Variants of a nanobody against the flagellar protein FliT

The target was the flagellar protein FliT from Enterobacterales.

Target sequence: MDNDVMALIDELLISNAKLRQQANAGEWDVFLDESVAYTMGMRTLCDIDLSQLAQHNKTSVSARLATLLENDALLTRAIQGRLSTISTELSAMRKTSSVAKSYTAV

Starting nanobody, numbered sequentially along the chain: QVQLQESGGGLVQPGGSLRLSCAASGFTFSSYIMYWVRQAPEKGLEWVSTIFAKDGSAYYKDSVKGRFTVSRDNAKNTLYLQMNSLKPEDAAQYYCARAGKSDDTGQPVFYRGQGTQVTVSS

A model of the two together, with the target as the first chain:
């Protein structure tokens, strides 16, 4: 388990870096494809009971996990920034078209 | 080259069972975490299950826990998903998947097969 957990976190770190690069470059088609792998791994990680790790591995896993969580926040911010930009553009369009009103929930 | 081929899908009634298989080749199967994902019509890919390479620990989406069992046979390079007590919401195209680094380039990759269809209807 401990080696598999570290391997999973390492894979997620690599995937996160690629996703952030793709978001920054505006490569959203390839971003969506890679995001499936990232989501699978993050969902898996959420289900792992890390209290069962051997004590000598807990520091290494903790350091990797801390980095991953920081990078996930950066990725989330990049995605939210793009969605905010799109939402602002849609709001501007709504002032000139009443049709846009029907699909905004906020 | 990495190849994944799913099989075992079909039509079942609610409450029925199916066993999916995934034949893997072109990589060291025993070294990689393997996944099951599914896609219903007009929906995105949804994570179903994960199985670890070394100890075979399995993880499941909450809605399938207790009904689905993932397993692997590393000697046969085969991944399995036993699906019991199937519900209409389980109907989807099912894919096995591998993630992680490419053996050739070291870059992140996502591989899946063509999938196998599971249909649940009376």

All structures and binding effects here were model predictions, and experiments might show something different.

1. Our model estimated that Y35W diminished binding relative to the starting design, which served as the first reference. The binder's framework residue Y35 had rested against target M40. With tryptophan, the complex could not be placed reliably, perhaps because the larger ring did not fit.

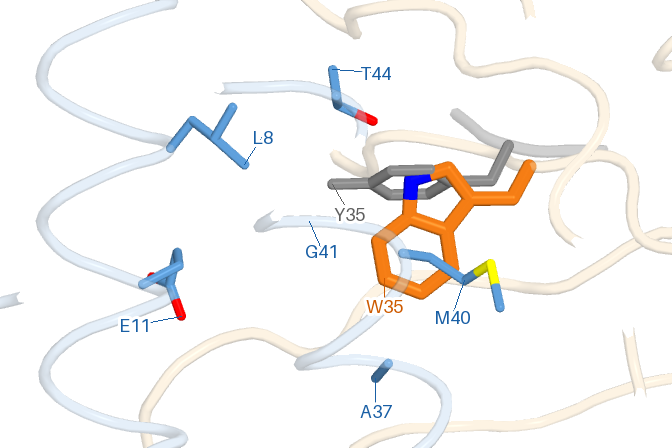
Y35W near target E11, M40 and T44, with the old side chain gray, the new one orange and target residues blue. Only one of the repeated predictions is pictured each time, with dashes for its possible hydrogen bonds; some don't hold up in repeat predictions, and the text doesn't count them.

2. The Y59I variant was predicted to bind less avidly than the reference. In CDR2, Y59 had lain against target T44, D47 and I48. The variant gave no dependable structure, but a shorter, branched side chain may have been unable to span that patch.

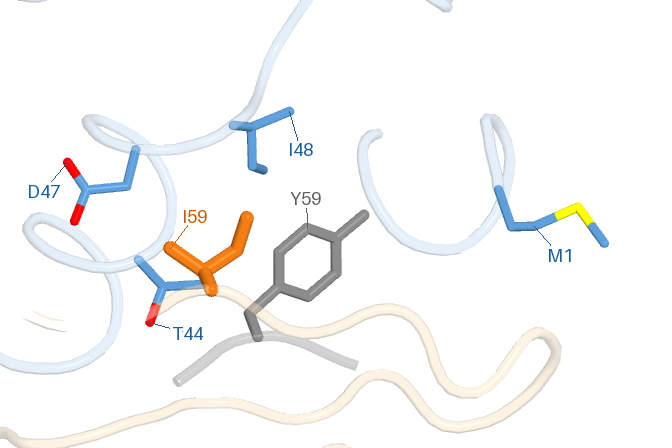
Y59I beside target T44, D47 and I48.

3. The edit P108M had an unfavorable predicted effect on binding. This CDR3 proline had only grazed target E34, and the variant's binding geometry was uncertain, so the contacts did not explain the decline.

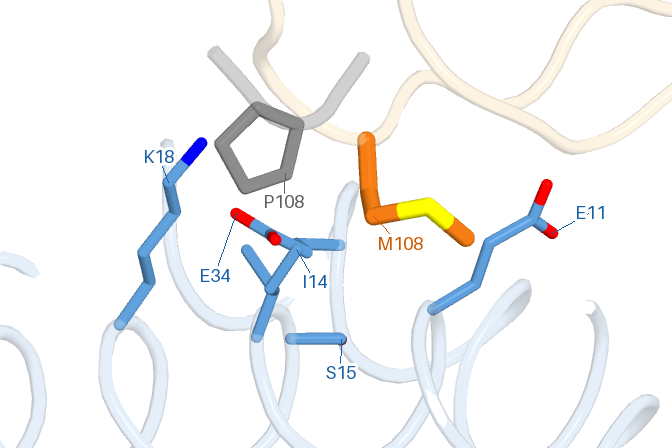
P108M with target I14, K18 and E34.

4. F52A gave a far worse predicted binder. The CDR2 phenylalanine had packed against target D4, V5, L8 and I48. No reliable complex emerged with alanine, whose methyl group presumably left this largely hydrophobic surface uncovered.

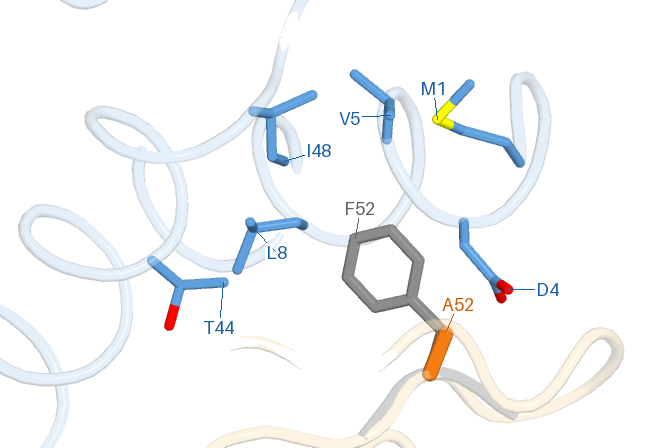
F52A laid onto the reference pose, near target D4, V5, L8 and I48.

5. Y35E was expected to make the nanobody a much looser binder than the reference. The variant could not be positioned with confidence. A plausible cause was the exchange of an aromatic ring for a charged group, costly to bury, beside the nonpolar target M40.

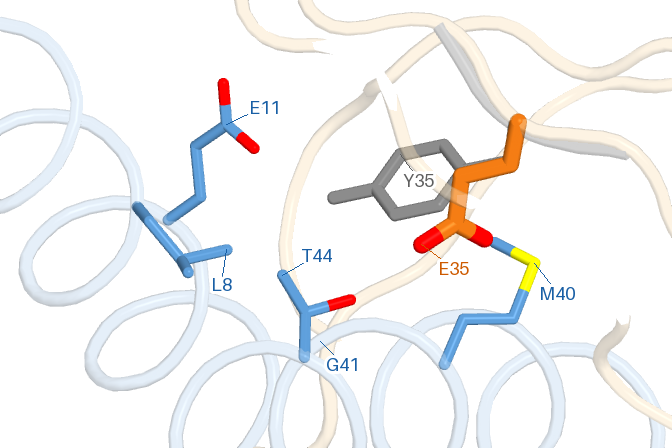
Y35E laid onto the reference pose, near target E11 and M40.

6. Our model estimated that A53Y left binding about the same, and the reference was retained. In CDR2, A53 had brushed target D4, while tyrosine brushed both D4 and A7, and binder F52 gained packing against target T44. The added ring apparently buried too little surface to matter.

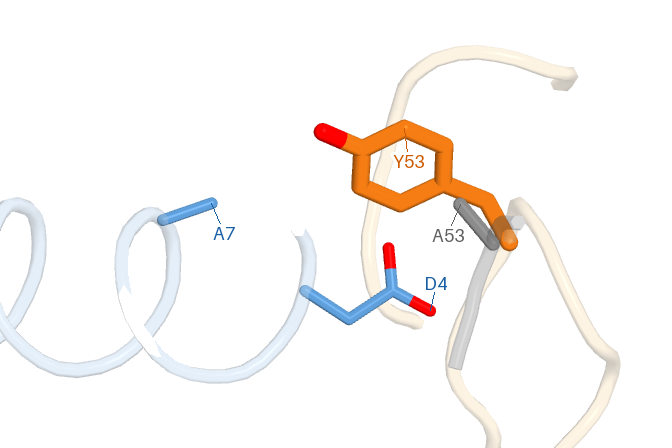
A53Y beside target D4 and A7.

7. The P108A variant was predicted to bind more avidly than the reference, and replaced it. Whereas proline had skimmed target E34, alanine packed against target I14 and K18 and made a backbone hydrogen bond to K18. Binder Y35 also gained a hydrogen bond to target E11. Removing the proline ring without adding bulk may have let CDR3 settle against the helix.

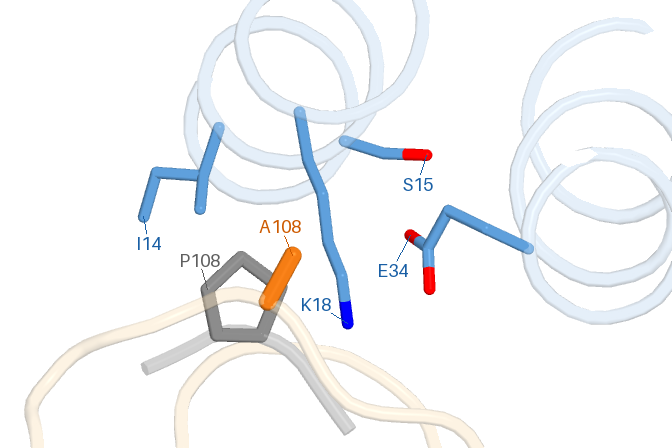
P108A with target I14, K18 and E34.

8. The edit Q107S had a strongly unfavorable predicted effect. In CDR3, Q107 had made only glancing contact with target I14, and the serine variant had no trustworthy pose. So slight a contact did not account for so large a loss.

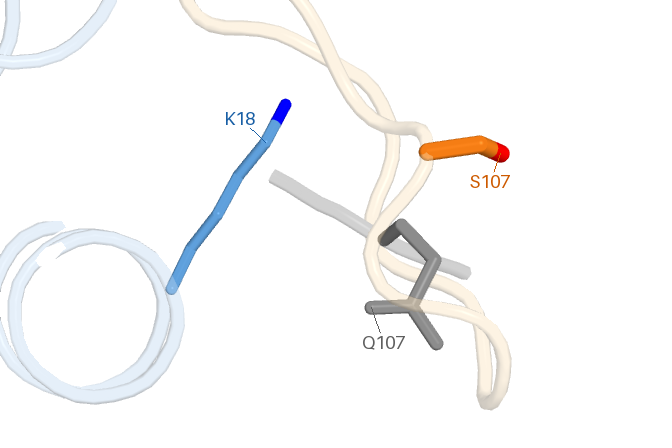
Q107S laid onto the reference pose, near target K18.

9. A108W gave a worse predicted binder. Alanine had fitted against target I14 and K18, with its backbone hydrogen-bonded to the latter, whereas tryptophan left the binding mode uncertain. Together with the methionine result, this suggested little room for a large side chain.

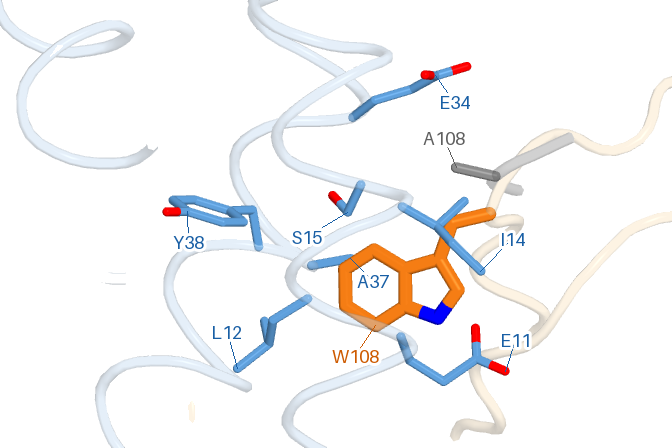
A108W among target E11, I14, E34 and Y38.

10. F52D was predicted to make the nanobody a much looser binder. No convincing complex was obtained. Aspartate presumably gave up the ring's packing on target L8 and I48, as alanine would have, while also bringing a negative charge toward target D4.

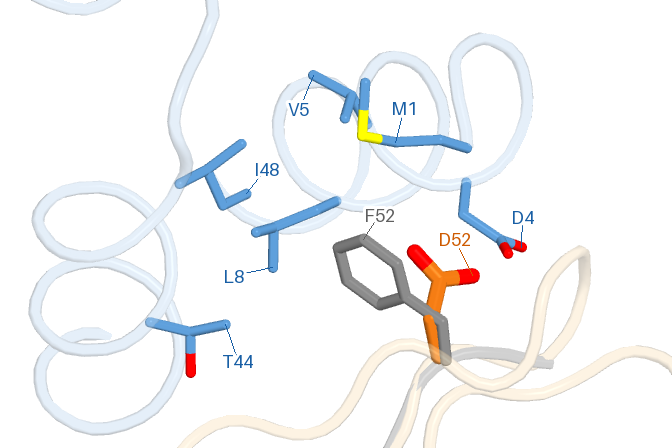
F52D laid onto the reference pose, near target D4, L8 and I48.

11. Our model estimated that Y59R boosted binding, and the edit joined P108A in the reference. Arginine kept the packing against target T44, D47 and I48 and added a salt bridge to D47. Nearby, binder F52 traded target V5 for T44, and binder D55 stopped packing against target M1. Unlike isoleucine, arginine seemed to offer both sufficient reach and a complementary charge.

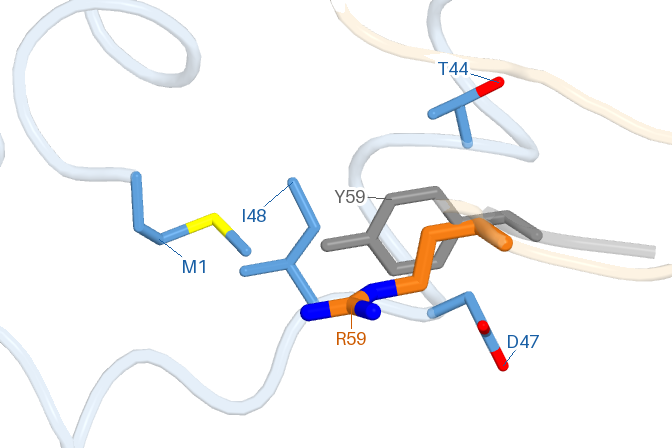
Y59R beside target T44, D47 and I48.

12. The I33N variant was expected to bind far less avidly than the reference. In CDR1, I33 had made a hydrophobic contact with target L8. The variant's placement was unresolved, but a polar amide was probably a poor partner for that leucine.

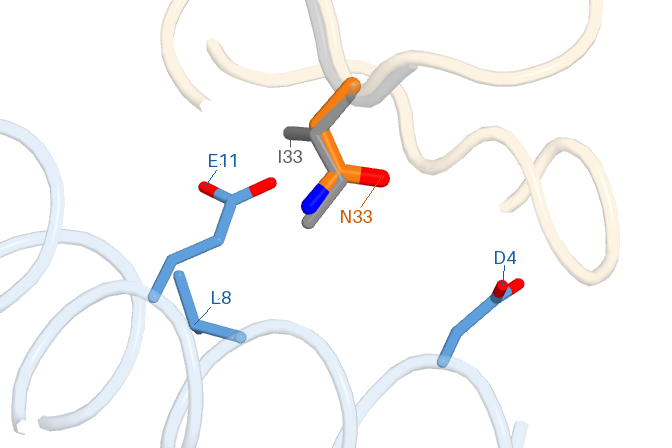
I33N laid onto the reference pose, near target D4, L8 and E11.

13. The edit Y35M had a strongly unfavorable predicted effect. Tyrosine had sat against target M40, and methionine yielded no reliable arrangement. Since tryptophan and glutamate had also fared poorly, the site appeared to need tyrosine's particular shape, and perhaps its hydroxyl, beyond hydrophobicity alone.

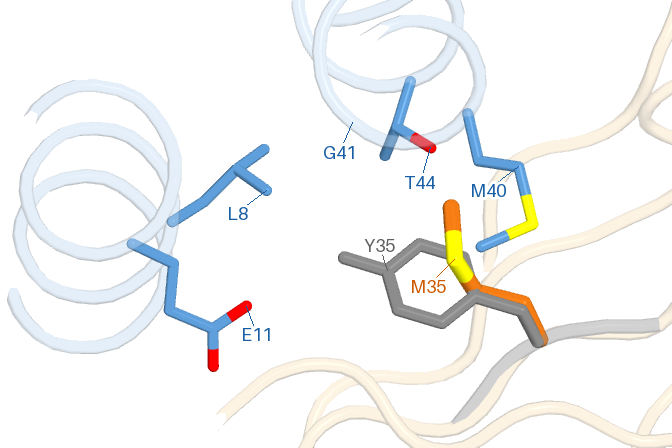
Y35M laid onto the reference pose, near target E11, M40 and T44.

14. V109N gave a worse predicted binder. The CDR3 valine had scarcely reached target E34, whereas asparagine packed against it and formed a hydrogen bond. However, binder K101 and A108 both lost their packing on target I14, and A108 lost its backbone hydrogen bond to target K18. Those losses seemed to outweigh the local gain.

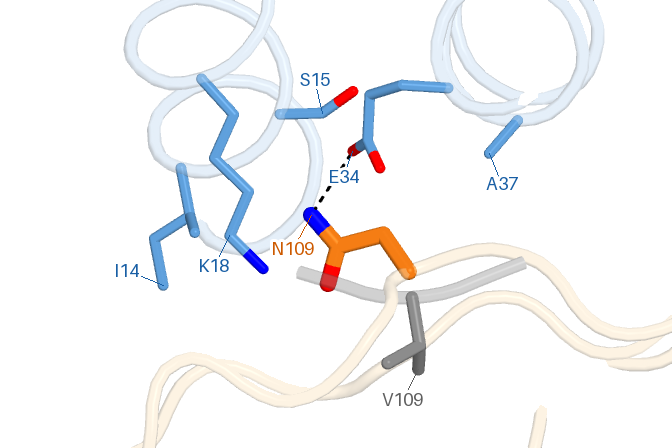
V109N with target I14, K18 and E34.

15. D55S was predicted to make the nanobody a tighter binder, and the edit was carried into the reference. The CDR2 aspartate had hydrogen-bonded to the backbone of target M1 but lay close to the similarly charged target D4. Serine gave up the M1 bond, kept the backbone hydrogen bond to D4 and added another through its side chain. The benefit probably came from replacing a repulsion with a hydrogen bond.

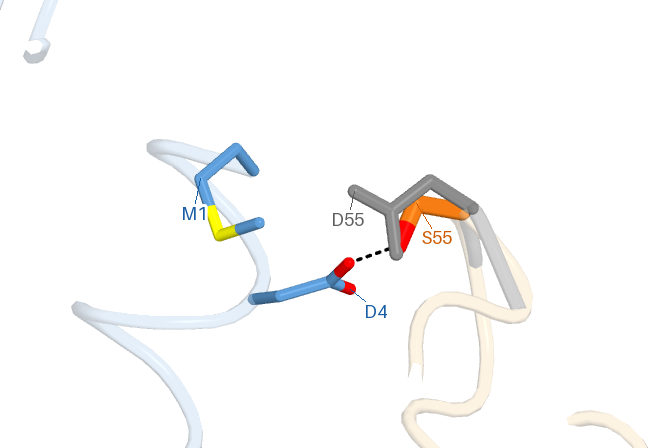
D55S beside target M1 and D4.

16. Our model estimated that Q107S, applied in this round to the updated reference, diminished binding. Neither residue held a steady contact with the target. Binder V37 gained packing on target M40, but binder Y35 lost its hydrogen bond to target E11, and binder K101 and A108 lost their packing on target I14. The effect was presumably indirect, perhaps through the shape of CDR3.

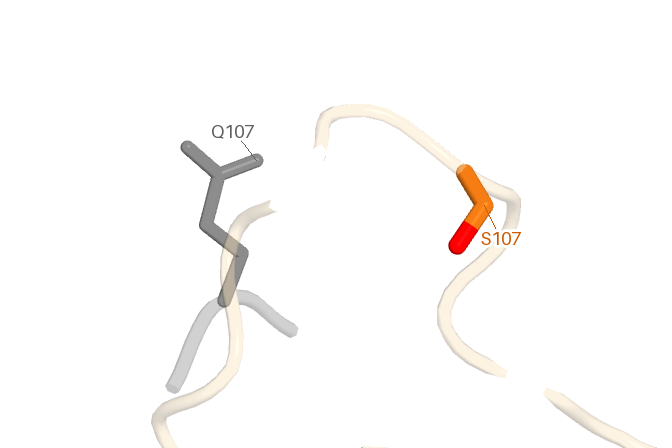
Q107S with the reference binder laid onto the variant's pose, and no target residue near enough to be drawn.

The best design combined P108A, Y59R and D55S. It was predicted to bind far better than the starting nanobody, with moderate confidence in the modelled interface.

Final sequence: QVQLQESGGGLVQPGGSLRLSCAASGFTFSSYIMYWVRQAPEKGLEWVSTIFAKSGSARYKDSVKGRFTVSRDNAKNTLYLQMNSLKPEDAAQYYCARAGKSDDTGQAVFYRGQGTQVTVSS

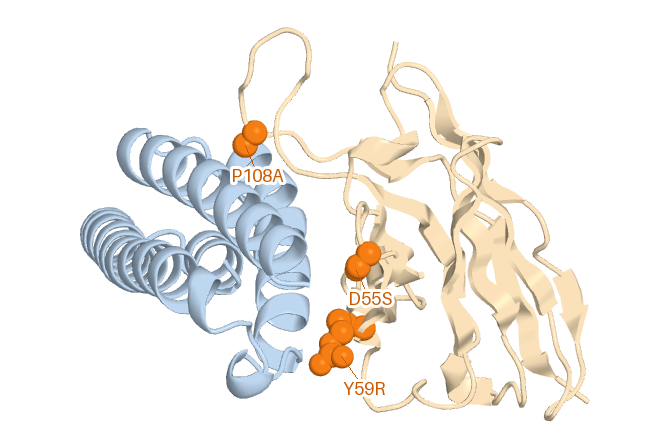
The whole final complex, with FliT pale blue, the nanobody pale orange and its edited side chains S55, R59 and A108 as orange spheres.

The predictions favored a binder that covered the nonpolar surface of the FliT helices with well-fitted side chains. Isoleucine at binder position 33 met target L8, phenylalanine at 52 covered target L8, T44 and I48, and tyrosine at 35 packed against target M40 while hydrogen-bonding to E11. Every replacement tried at these positions lowered predicted binding. Binder L45, W47 and F110 extended the packing around target V36 and M40, and binder T50 hydrogen-bonded to target T44, although none of these was edited.

Around that core, the predictions favored partners for the target's acidic residues: a small, neutral hydrogen-bond donor at binder position 55 for D4, and a long, positive side chain at 59 for D47. In CDR3 they favored alanine at 108, against target I14 and K18, with glutamine retained at 107 and valine at 109. They disfavored negative charge near target D4, bulk at binder position 108, small or polar substitutes in the hydrophobic core, and a new hydrogen bond gained at the expense of existing CDR3 contacts.